# Designing a minibinder against a GIY-YIG domain protein

The target is a GIY-YIG domain-containing protein from Deinococci.

Target sequence: MPLLARWRPLRTLPARRGREALPGVYELADEGKRLIYIGQSTRDAPNRIRQHLESSKCMKEHIRFWRYTYSRIPKAEEASEIEKYRYKHGDLPRFNRIKPTRRDGQSRYLERTTEQ

Starting minibinder: DEALEAIKALLDAESEEEMDALAASIESPEELQRILEIFQELGENNDTDDFSDDELDRLSDAKNLVGYYYYVKFQ

A model of the two together, with the target as the first chain:
Amino acid sequence: MPLLARWRPLRTLPARRGREALPGVYELADEGKRLIYIGQSTRDAPNRIRQHLESSKCMKEHIRFWRYTYSRIPKAEEASEIEKYRYKHGDLPRFNRIKPTRRDGQSRYLERTTEQ
Amino acid sequence: DEALEAIKALLDAESEEEMDALAASIESPEELQRILEIFQELGENNDTDDFSDDELDRLSDAKNLVGYYYYVKFQ
């Protein structure tokens, strides 16, 4: 499910911390306003979006819009948003595919962003 | 329900300054948390496409102001 918030152009993303530096759930969209990523931060959601713009090699070239809402429980709300998206669209958002980034022997990893 | 009355007042605010003042005036962390829970349920039970841009702005502004005051006062 999309957040109950309007898509905002990437240029409106605050460059510095302000009152919006809060925990929450955010969504990113491409130029056609198609949702491409759902994420969360337990500390500063706009900053997490800035990090994607700095470090993501593929996704950053597609990001054109953002939106965000505060959440007291951002991990749970992120999982809920991903599940609603999957229910409505039949698949995860384009860039929410999970690949294990750990190389050591972690026998389980949290799959809530990909679970059905 | 005090939380529902607070939400109605926030959404009916005539200006950003009025909405901010209303959110700032809520002293109870339990009331702020209940308001956030109602906004969460609203988001879970509705589609963004069912709202105008103006309605989305009011909803997100209200939720984020309540979230801001909850966070800075009690987190």
């Amino acid at each position: 499910m999309p957040l109950l918030a309007r898509w905002r152009p990437l240029r409106t993303l605050p460059a510095r911390r302000g009152r919006e530096a809060l925990p929450g759930v955010y969504e990113l969209a491409d130029e056609g306003k198609r949702l491409i990523y759902i994420g969360q931060s337990t500390r500063d959601a706009p900053n997490r979006i800035r990090q994607h713009l700095e470090s993501s090699k593929c996704m950053k070239e597609h990001i054109r819009f953002w939106r965000y809402t505060y959440s007291r429980i951002p991990k749970a709300e992120e999982a809920s948003e991903i599940e609603k998206y999957r229910y409505k669209h039949g698949d995860l958002p384009r860039f929410n595919r999970i690949k294990p980034t750990r190389r050591d022997g972690q026998s389980r990893y949290l799959e809530r962003t990909t679970e059905q | 329900d005090e939380a529902l009355e607070a939400i109605k007042a926030l959404l009916d605010a005539e200006s950003e300054e009025e909405m901010d003042a209303l959110a700032a005036s809520i002293e109870s962390p339990e009331e702020l948390q209940r308001i956030l829970e109602i906004f969460q349920e609203l988001g879970e039970n509705n589609d963004t496409d069912d709202f105008s841009d103006d309605e989305l702005d009011r909803l997100s502004d209200a939720k984020n102001l309540v979230g801001y005051y909850y966070y800075v006062k009690f987190q």

All structures and outcomes described here are computed predictions, and no affinity has been measured.

## Contacts along the binder's helices

Mutant Q33W + D57E + Y70W, modelled against the target, shows a large loss in predicted affinity relative to the starting design. In that design, binder Gln33 and Tyr70 rest against target Arg72, while binder Asp57 forms salt bridges with target Arg6 and Arg8. The mutant cannot be placed reliably on the target, so its contacts are unknown. Two tryptophans may crowd Arg72, or the longer glutamate may misplace its charge, but the effects cannot be separated.

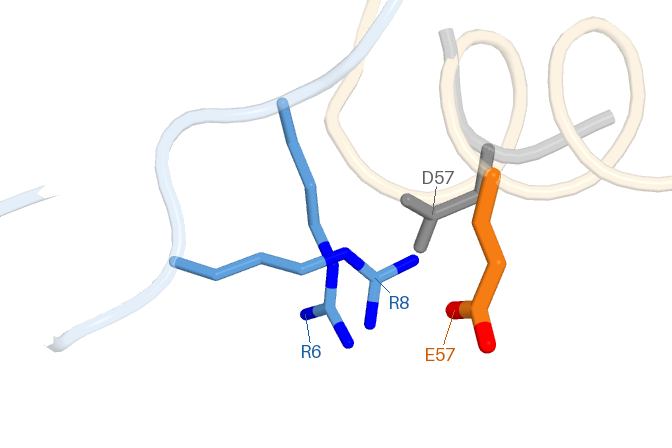
Binder substitution D57E beside target Arg6 and Arg8, with the old side chain in gray, the new one in orange and target residues in blue. Dashes in these pictures mark polar contacts in a single prediction; a bond that most other predictions lack is treated as absent in the text.

In complex with the target, the K63V mutant is predicted to be roughly affinity-neutral. Binder Lys63, in helix 4, lies against Thr69 on a target strand, and valine keeps that contact. At this stage a small nonpolar surface seems to serve as well as the long, charged lysine. The starting design remains the best design so far.

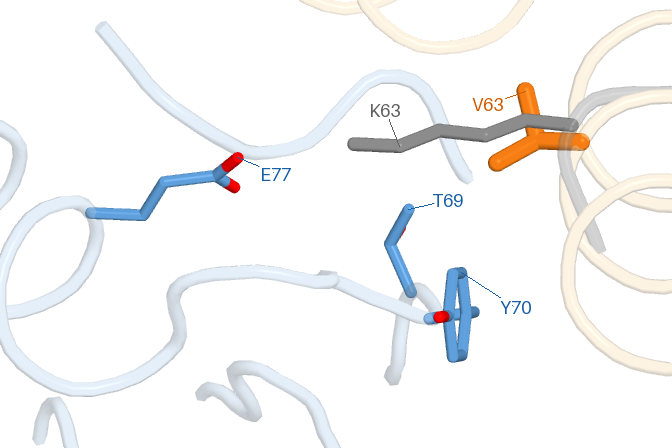
Binder substitution K63V near target Thr69, Tyr70 and Glu77.

When Q40S + Y71F is applied, modelled binding should persist essentially unchanged. Serine at binder position 40, in helix 3, gives up most of glutamine's contact with target Glu77. Phenylalanine at 71 fits against target Leu22, Pro23 and Tyr70 just as tyrosine did, suggesting that the ring matters more than its hydroxyl. Neither substitution is kept.

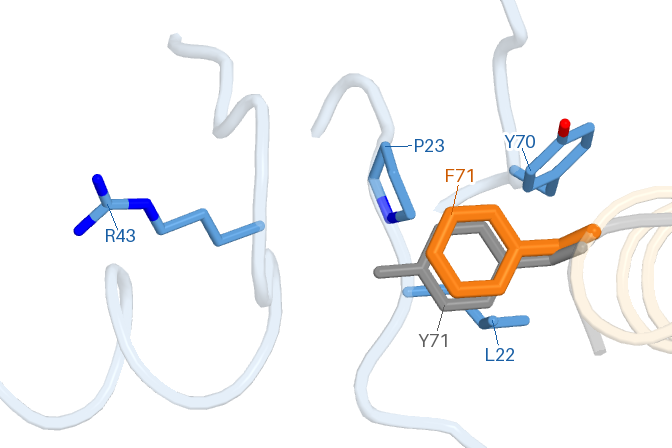
Binder substitution Y71F with target Leu22, Pro23, Arg43 and Tyr70.

D20L + E44Q + Y68V appears to impair predicted binding severely. Beforehand, binder Asp20 in helix 2 pairs with target Arg19, binder Tyr68 covers Arg19 and Leu22, and binder Glu44 is linked to target Lys84 by a backbone hydrogen bond. No dependable complex emerges for the mutant. Removing both a countercharge and an aromatic ring from around Arg19 is a plausible cause, although the change at 44 may contribute.

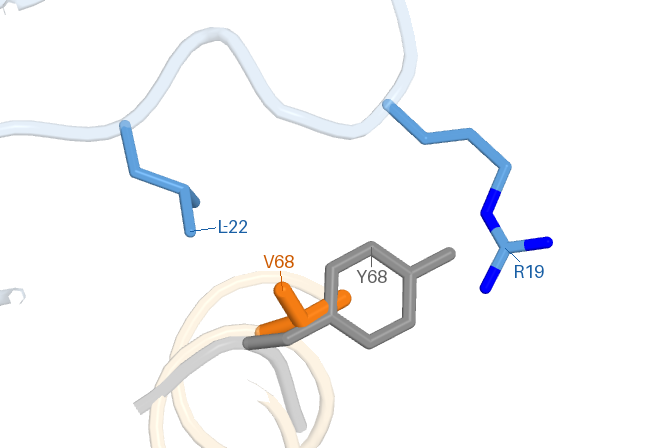
Binder substitution Y68V beside target Arg19 and Leu22.

## Asp57 and the end of helix 3

The D57N mutant shows a loss in computed affinity against the starting design. Asparagine at this helix 4 position still touches target Arg6 and hydrogen-bonds to it, but the salt bridges to Arg6 and Arg8 are gone. Elsewhere, binder Thr48 loses its hydrogen bond to the backbone of target Pro2, and binder Lys63 its packing on target Thr69. Because asparagine is nearly the same size as aspartate, the negative charge is probably what this arginine-rich site favors.

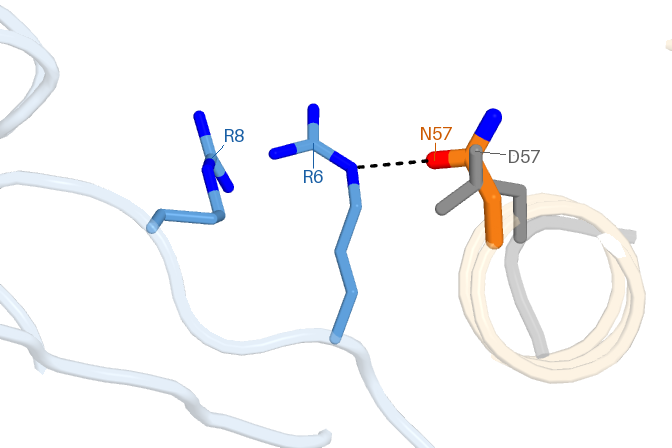
Binder substitution D57N beside target Arg6 and Arg8.

G43L is predicted to be a strongly affinity-reducing change. Binder Gly43, in helix 3, only grazes target Met1, Leu4 and Lys84, and the leucine mutant has no credible bound arrangement. Glycine may be useful precisely because it leaves room for the target to approach, so sparse contact need not mean there is a cavity to fill.

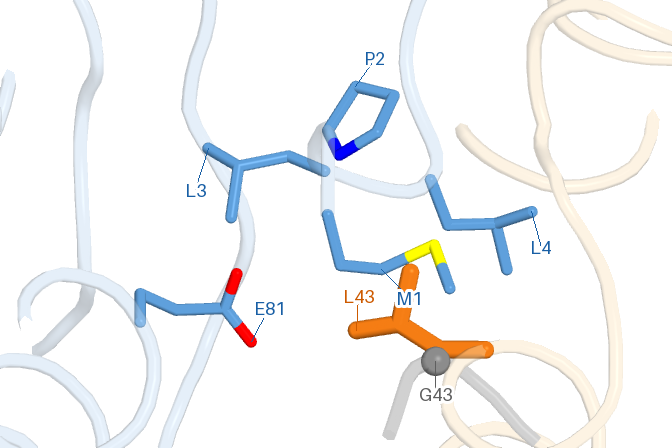
Binder substitution G43L among target Met1, Pro2, Leu3, Leu4 and Glu81.

With E44I + D57S, binding is expected to weaken. Isoleucine at 44 loses the hydrogen bond to target Lys84 and merely brushes target Met1 and Pro2. Serine at 57 stays against target Arg6 without either salt bridge. Binder Gln40 and Asp53 also lose their packing on target Glu77 and Arg6, respectively. The result agrees with D57N, though it does not isolate either substitution.

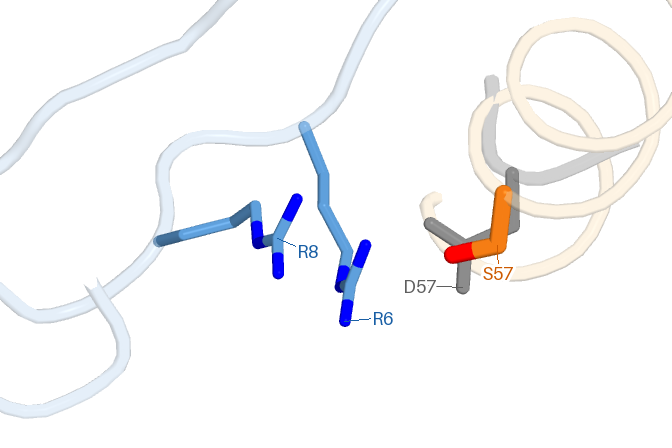
Binder substitution D57S near target Arg6 and Arg8.

E44L + D47T appears to impair modelled binding. Leucine at 44 replaces the hydrogen bond to target Lys84 with only glancing contacts. In the following binder loop, Asp47 lightly touches target Leu4 and Lys88, whereas threonine reaches only Leu4. Neighboring Thr48 loses its hydrogen bonds to the backbone of target Pro2 and Leu3. Removing two acids near target lysines may be unfavorable, or the loop may simply be disturbed.

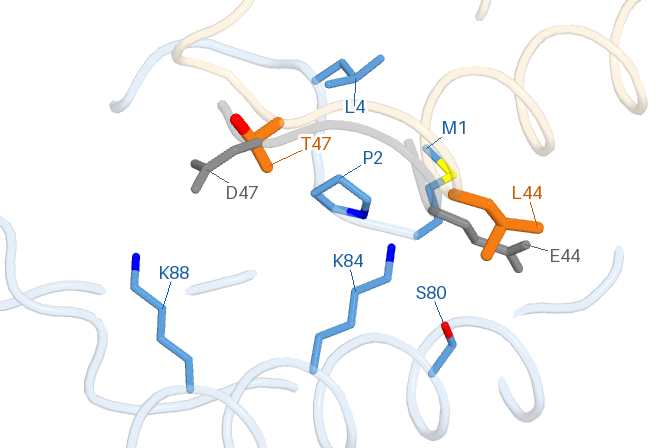
Binder substitutions E44L + D47T with target Met1, Pro2, Leu4, Ser80, Lys84 and Lys88.

Mutant E44D shows no appreciable change in predicted affinity. In place of the backbone hydrogen bond, aspartate forms a salt bridge with target Lys84, but it also lies close to the negative Glu81 on the same target helix. Attraction and repulsion may roughly cancel. The starting design is still the best design so far.

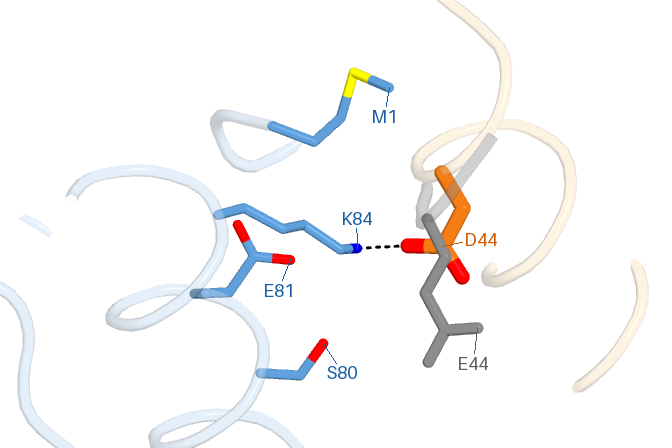
Binder substitution E44D near target Met1, Ser80, Glu81 and Lys84.

## Around the target's N-terminal segment

T48P is predicted to be a strongly affinity-enhancing change. Thr48, in the loop between binder helices 3 and 4, lies against target Pro2 and hydrogen-bonds to the backbone of Pro2 and Leu3. Proline gives up these bonds and packs against target Leu4. Binder Asn46 also comes to rest on Leu4, while binder Leu42 loses that contact. Proline restricts the backbone and offers a nonpolar ring, so it may hold the loop in a shape that suits the leucine, outweighing the lost hydrogen bonds. This mutant becomes the best design so far.

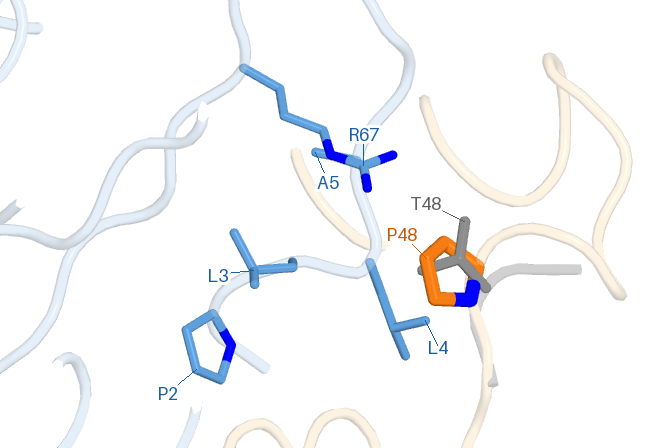
Binder substitution T48P with target Pro2, Leu3, Leu4, Ala5 and Arg67.

When Q40D + L59I is added to the Pro48 design, predicted binding strengthens. Gln40 by now makes only slight contact with the target, and aspartate places a like charge near target Glu77. Isoleucine at 59, in helix 4, sits against target Leu4 as leucine did. Binder Asp47 gains contact with target Met1, and binder Lys63 no longer packs on target Thr69. These contacts do not clearly explain the gain, and neither substitution can be credited alone. Both are carried forward.

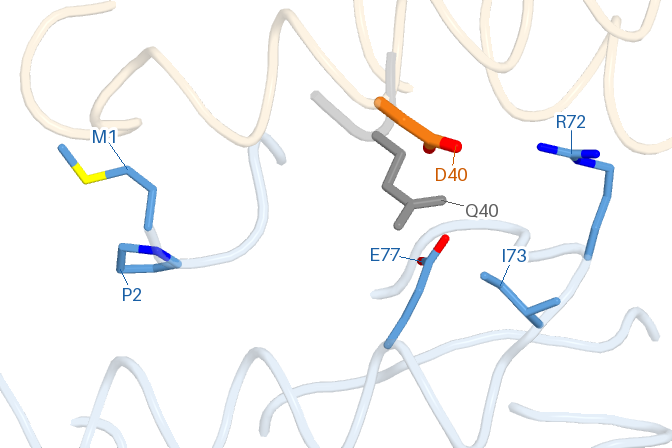
Binder substitution Q40D near target Met1, Pro2, Arg72, Ile73 and Glu77.

## Along target Thr69 to Arg72 and beyond

E31L + K63V + V72T appears to impair computed binding relative to the design carrying T48P + Q40D + L59I. Binder positions 31 and 72 have no consistent target contact before or after. Lys63, however, now hydrogen-bonds to target Thr69, and valine can offer only packing. Binder Leu36 gains contact with target Arg72, while binder Asp57 loses its packing on target Arg6. The lost hydrogen bond could explain why valine, tolerated earlier, accompanies a decline here, although the other substitutions may act indirectly.

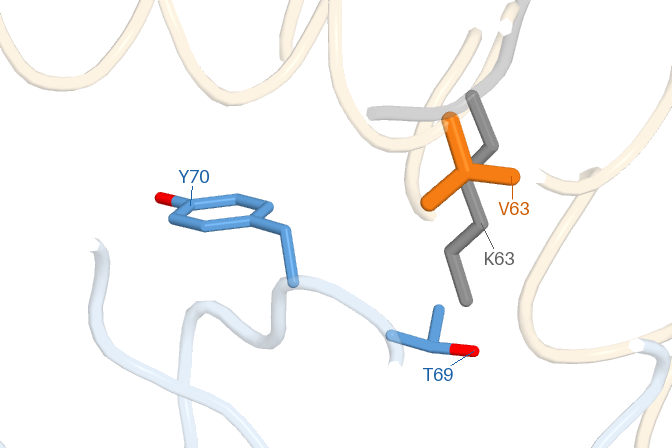
Binder substitution K63V, from E31L + K63V + V72T, beside target Thr69 and Tyr70.

Mutant E37D + K63V shows a loss in predicted affinity against that same design. In helix 3, Glu37 scarcely reaches target Arg72, whereas aspartate forms a salt bridge with it, and binder Leu36 also meets the arginine. Valine at 63 again gives up the hydrogen bond and only skims target Thr69 and Tyr70, while binder Asp47 loses contact with target Met1. K63V is common to these two mutants, which makes it the likelier cause without proving it.

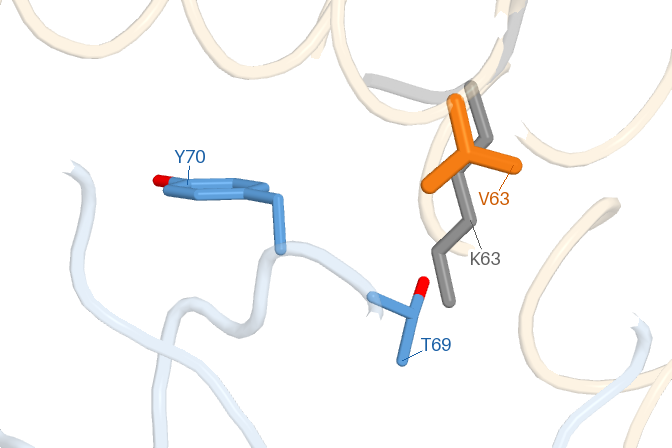
Binder substitution K63V, from E37D + K63V, beside target Thr69 and Tyr70.

L36Q + K63M + Y68H is predicted to reduce affinity sharply. Glutamine at 36 still lies against target Tyr70, but is more polar than leucine. Methionine at 63 cannot maintain the hydrogen bond to target Thr69 and hardly touches it. Histidine at 68 keeps contact with target Arg19 and adds a hydrogen bond, yet no longer covers target Leu22. Binder Asn46 also loses its packing on target Leu4. Several modest losses may be adding up, and the best design so far is unchanged.

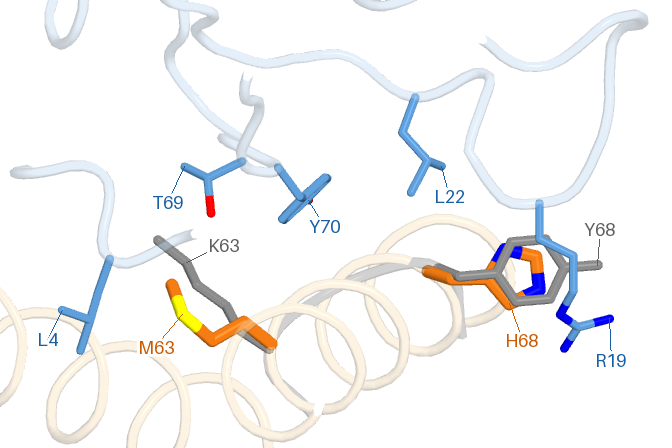
Binder substitutions Y68H and K63M with target Leu4, Arg19, Leu22, Thr69 and Tyr70.

With D12S + E37D + N46H, binding is expected to strengthen. Position 12, in binder helix 1, has no regular target contact with either residue. Aspartate at 37 again bridges to target Arg72, with binder Leu36 packing alongside, and this time Lys63 is retained. Histidine at loop position 46 keeps asparagine's contact with target Leu4 and may offer it a broader surface. Both interface changes are plausible contributors, but neither is tested alone. All three substitutions enter the best design so far.

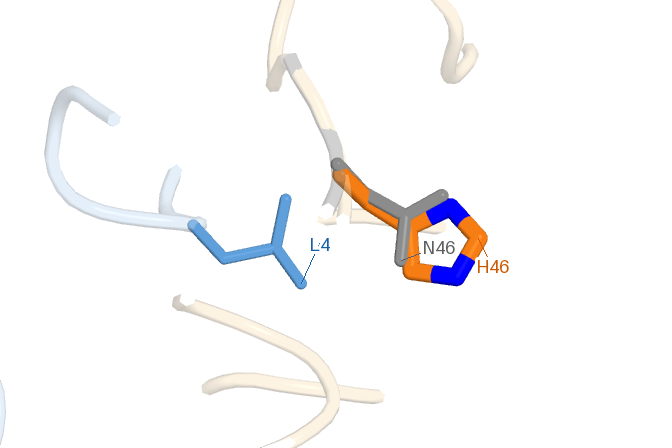
Binder substitution N46H against target Leu4.

G67I appears to impair predicted binding severely. Binder Gly67, in helix 4, makes only slight contact with target Tyr70, and with isoleucine the complex cannot be modelled with confidence. As at position 43, the likely explanation is that a bulky side chain blocks a close approach. The substitution is not kept.

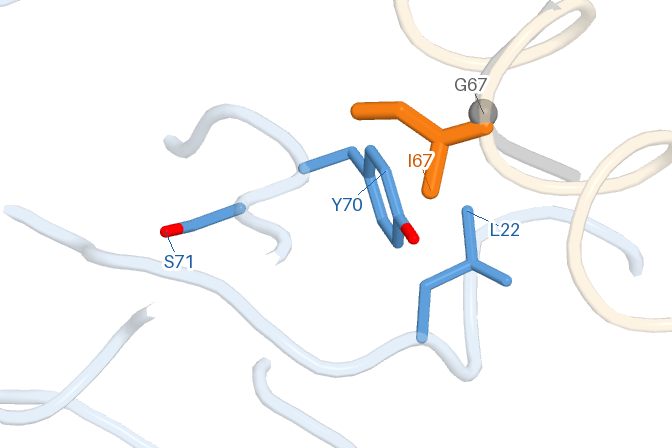
Binder substitution G67I, laid onto the earlier design's pose, with target Leu22, Tyr70 and Ser71.

## The interface as a whole

The best design overall carries D12S + E37D + Q40D + N46H + T48P + L59I. Its interface is modelled with confidence, and its predicted binding is far better than that of the starting design.

Final minibinder: DEALEAIKALLSAESEEEMDALAASIESPEELQRILDIFDELGENHDPDDFSDDELDRISDAKNLVGYYYYVKFQ

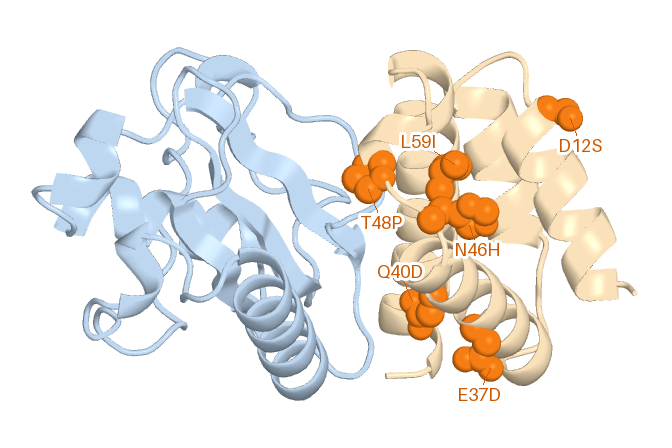
The final complex, with the target in pale blue, the binder in pale orange and side chains that differ from the start as orange spheres.

The predictions favor a largely nonpolar enclosure for target Leu4, formed in the final model by binder Leu42, His46, Pro48, Phe51, Leu56 and Ile59. Proline at 48 is the one substitution shown to help on its own. At the other end of helix 4, they favor aromatic rings at binder positions 68 and 71 over target Leu22, with phenylalanine apparently acceptable at 71. Binder Leu36 lies against target Tyr70 and Arg72, and binder Asn64 hydrogen-bonds to the backbone of that tyrosine.

Around these contacts, the predictions favor acids facing the target's basic residues. Binder Asp57 pairs with Arg6, Asp20 with Arg19, Asp37 and Asp40 with Arg72, and Glu44 with Lys84, where aspartate does about as well. The evidence is most direct for Asp57, and positions 40 and 44 also lie near the target's own glutamates. Lysine seems preferable at 63 once it hydrogen-bonds to target Thr69.

The changes to avoid, on these predictions, are bulky replacements for binder Gly43 or Gly67 and removal of the charge at 57. With less certainty, because they occur only in combinations, the same applies to uncharged residues at 20 or 44, smaller side chains at 68, and paired tryptophans at 33 and 70 beside target Arg72.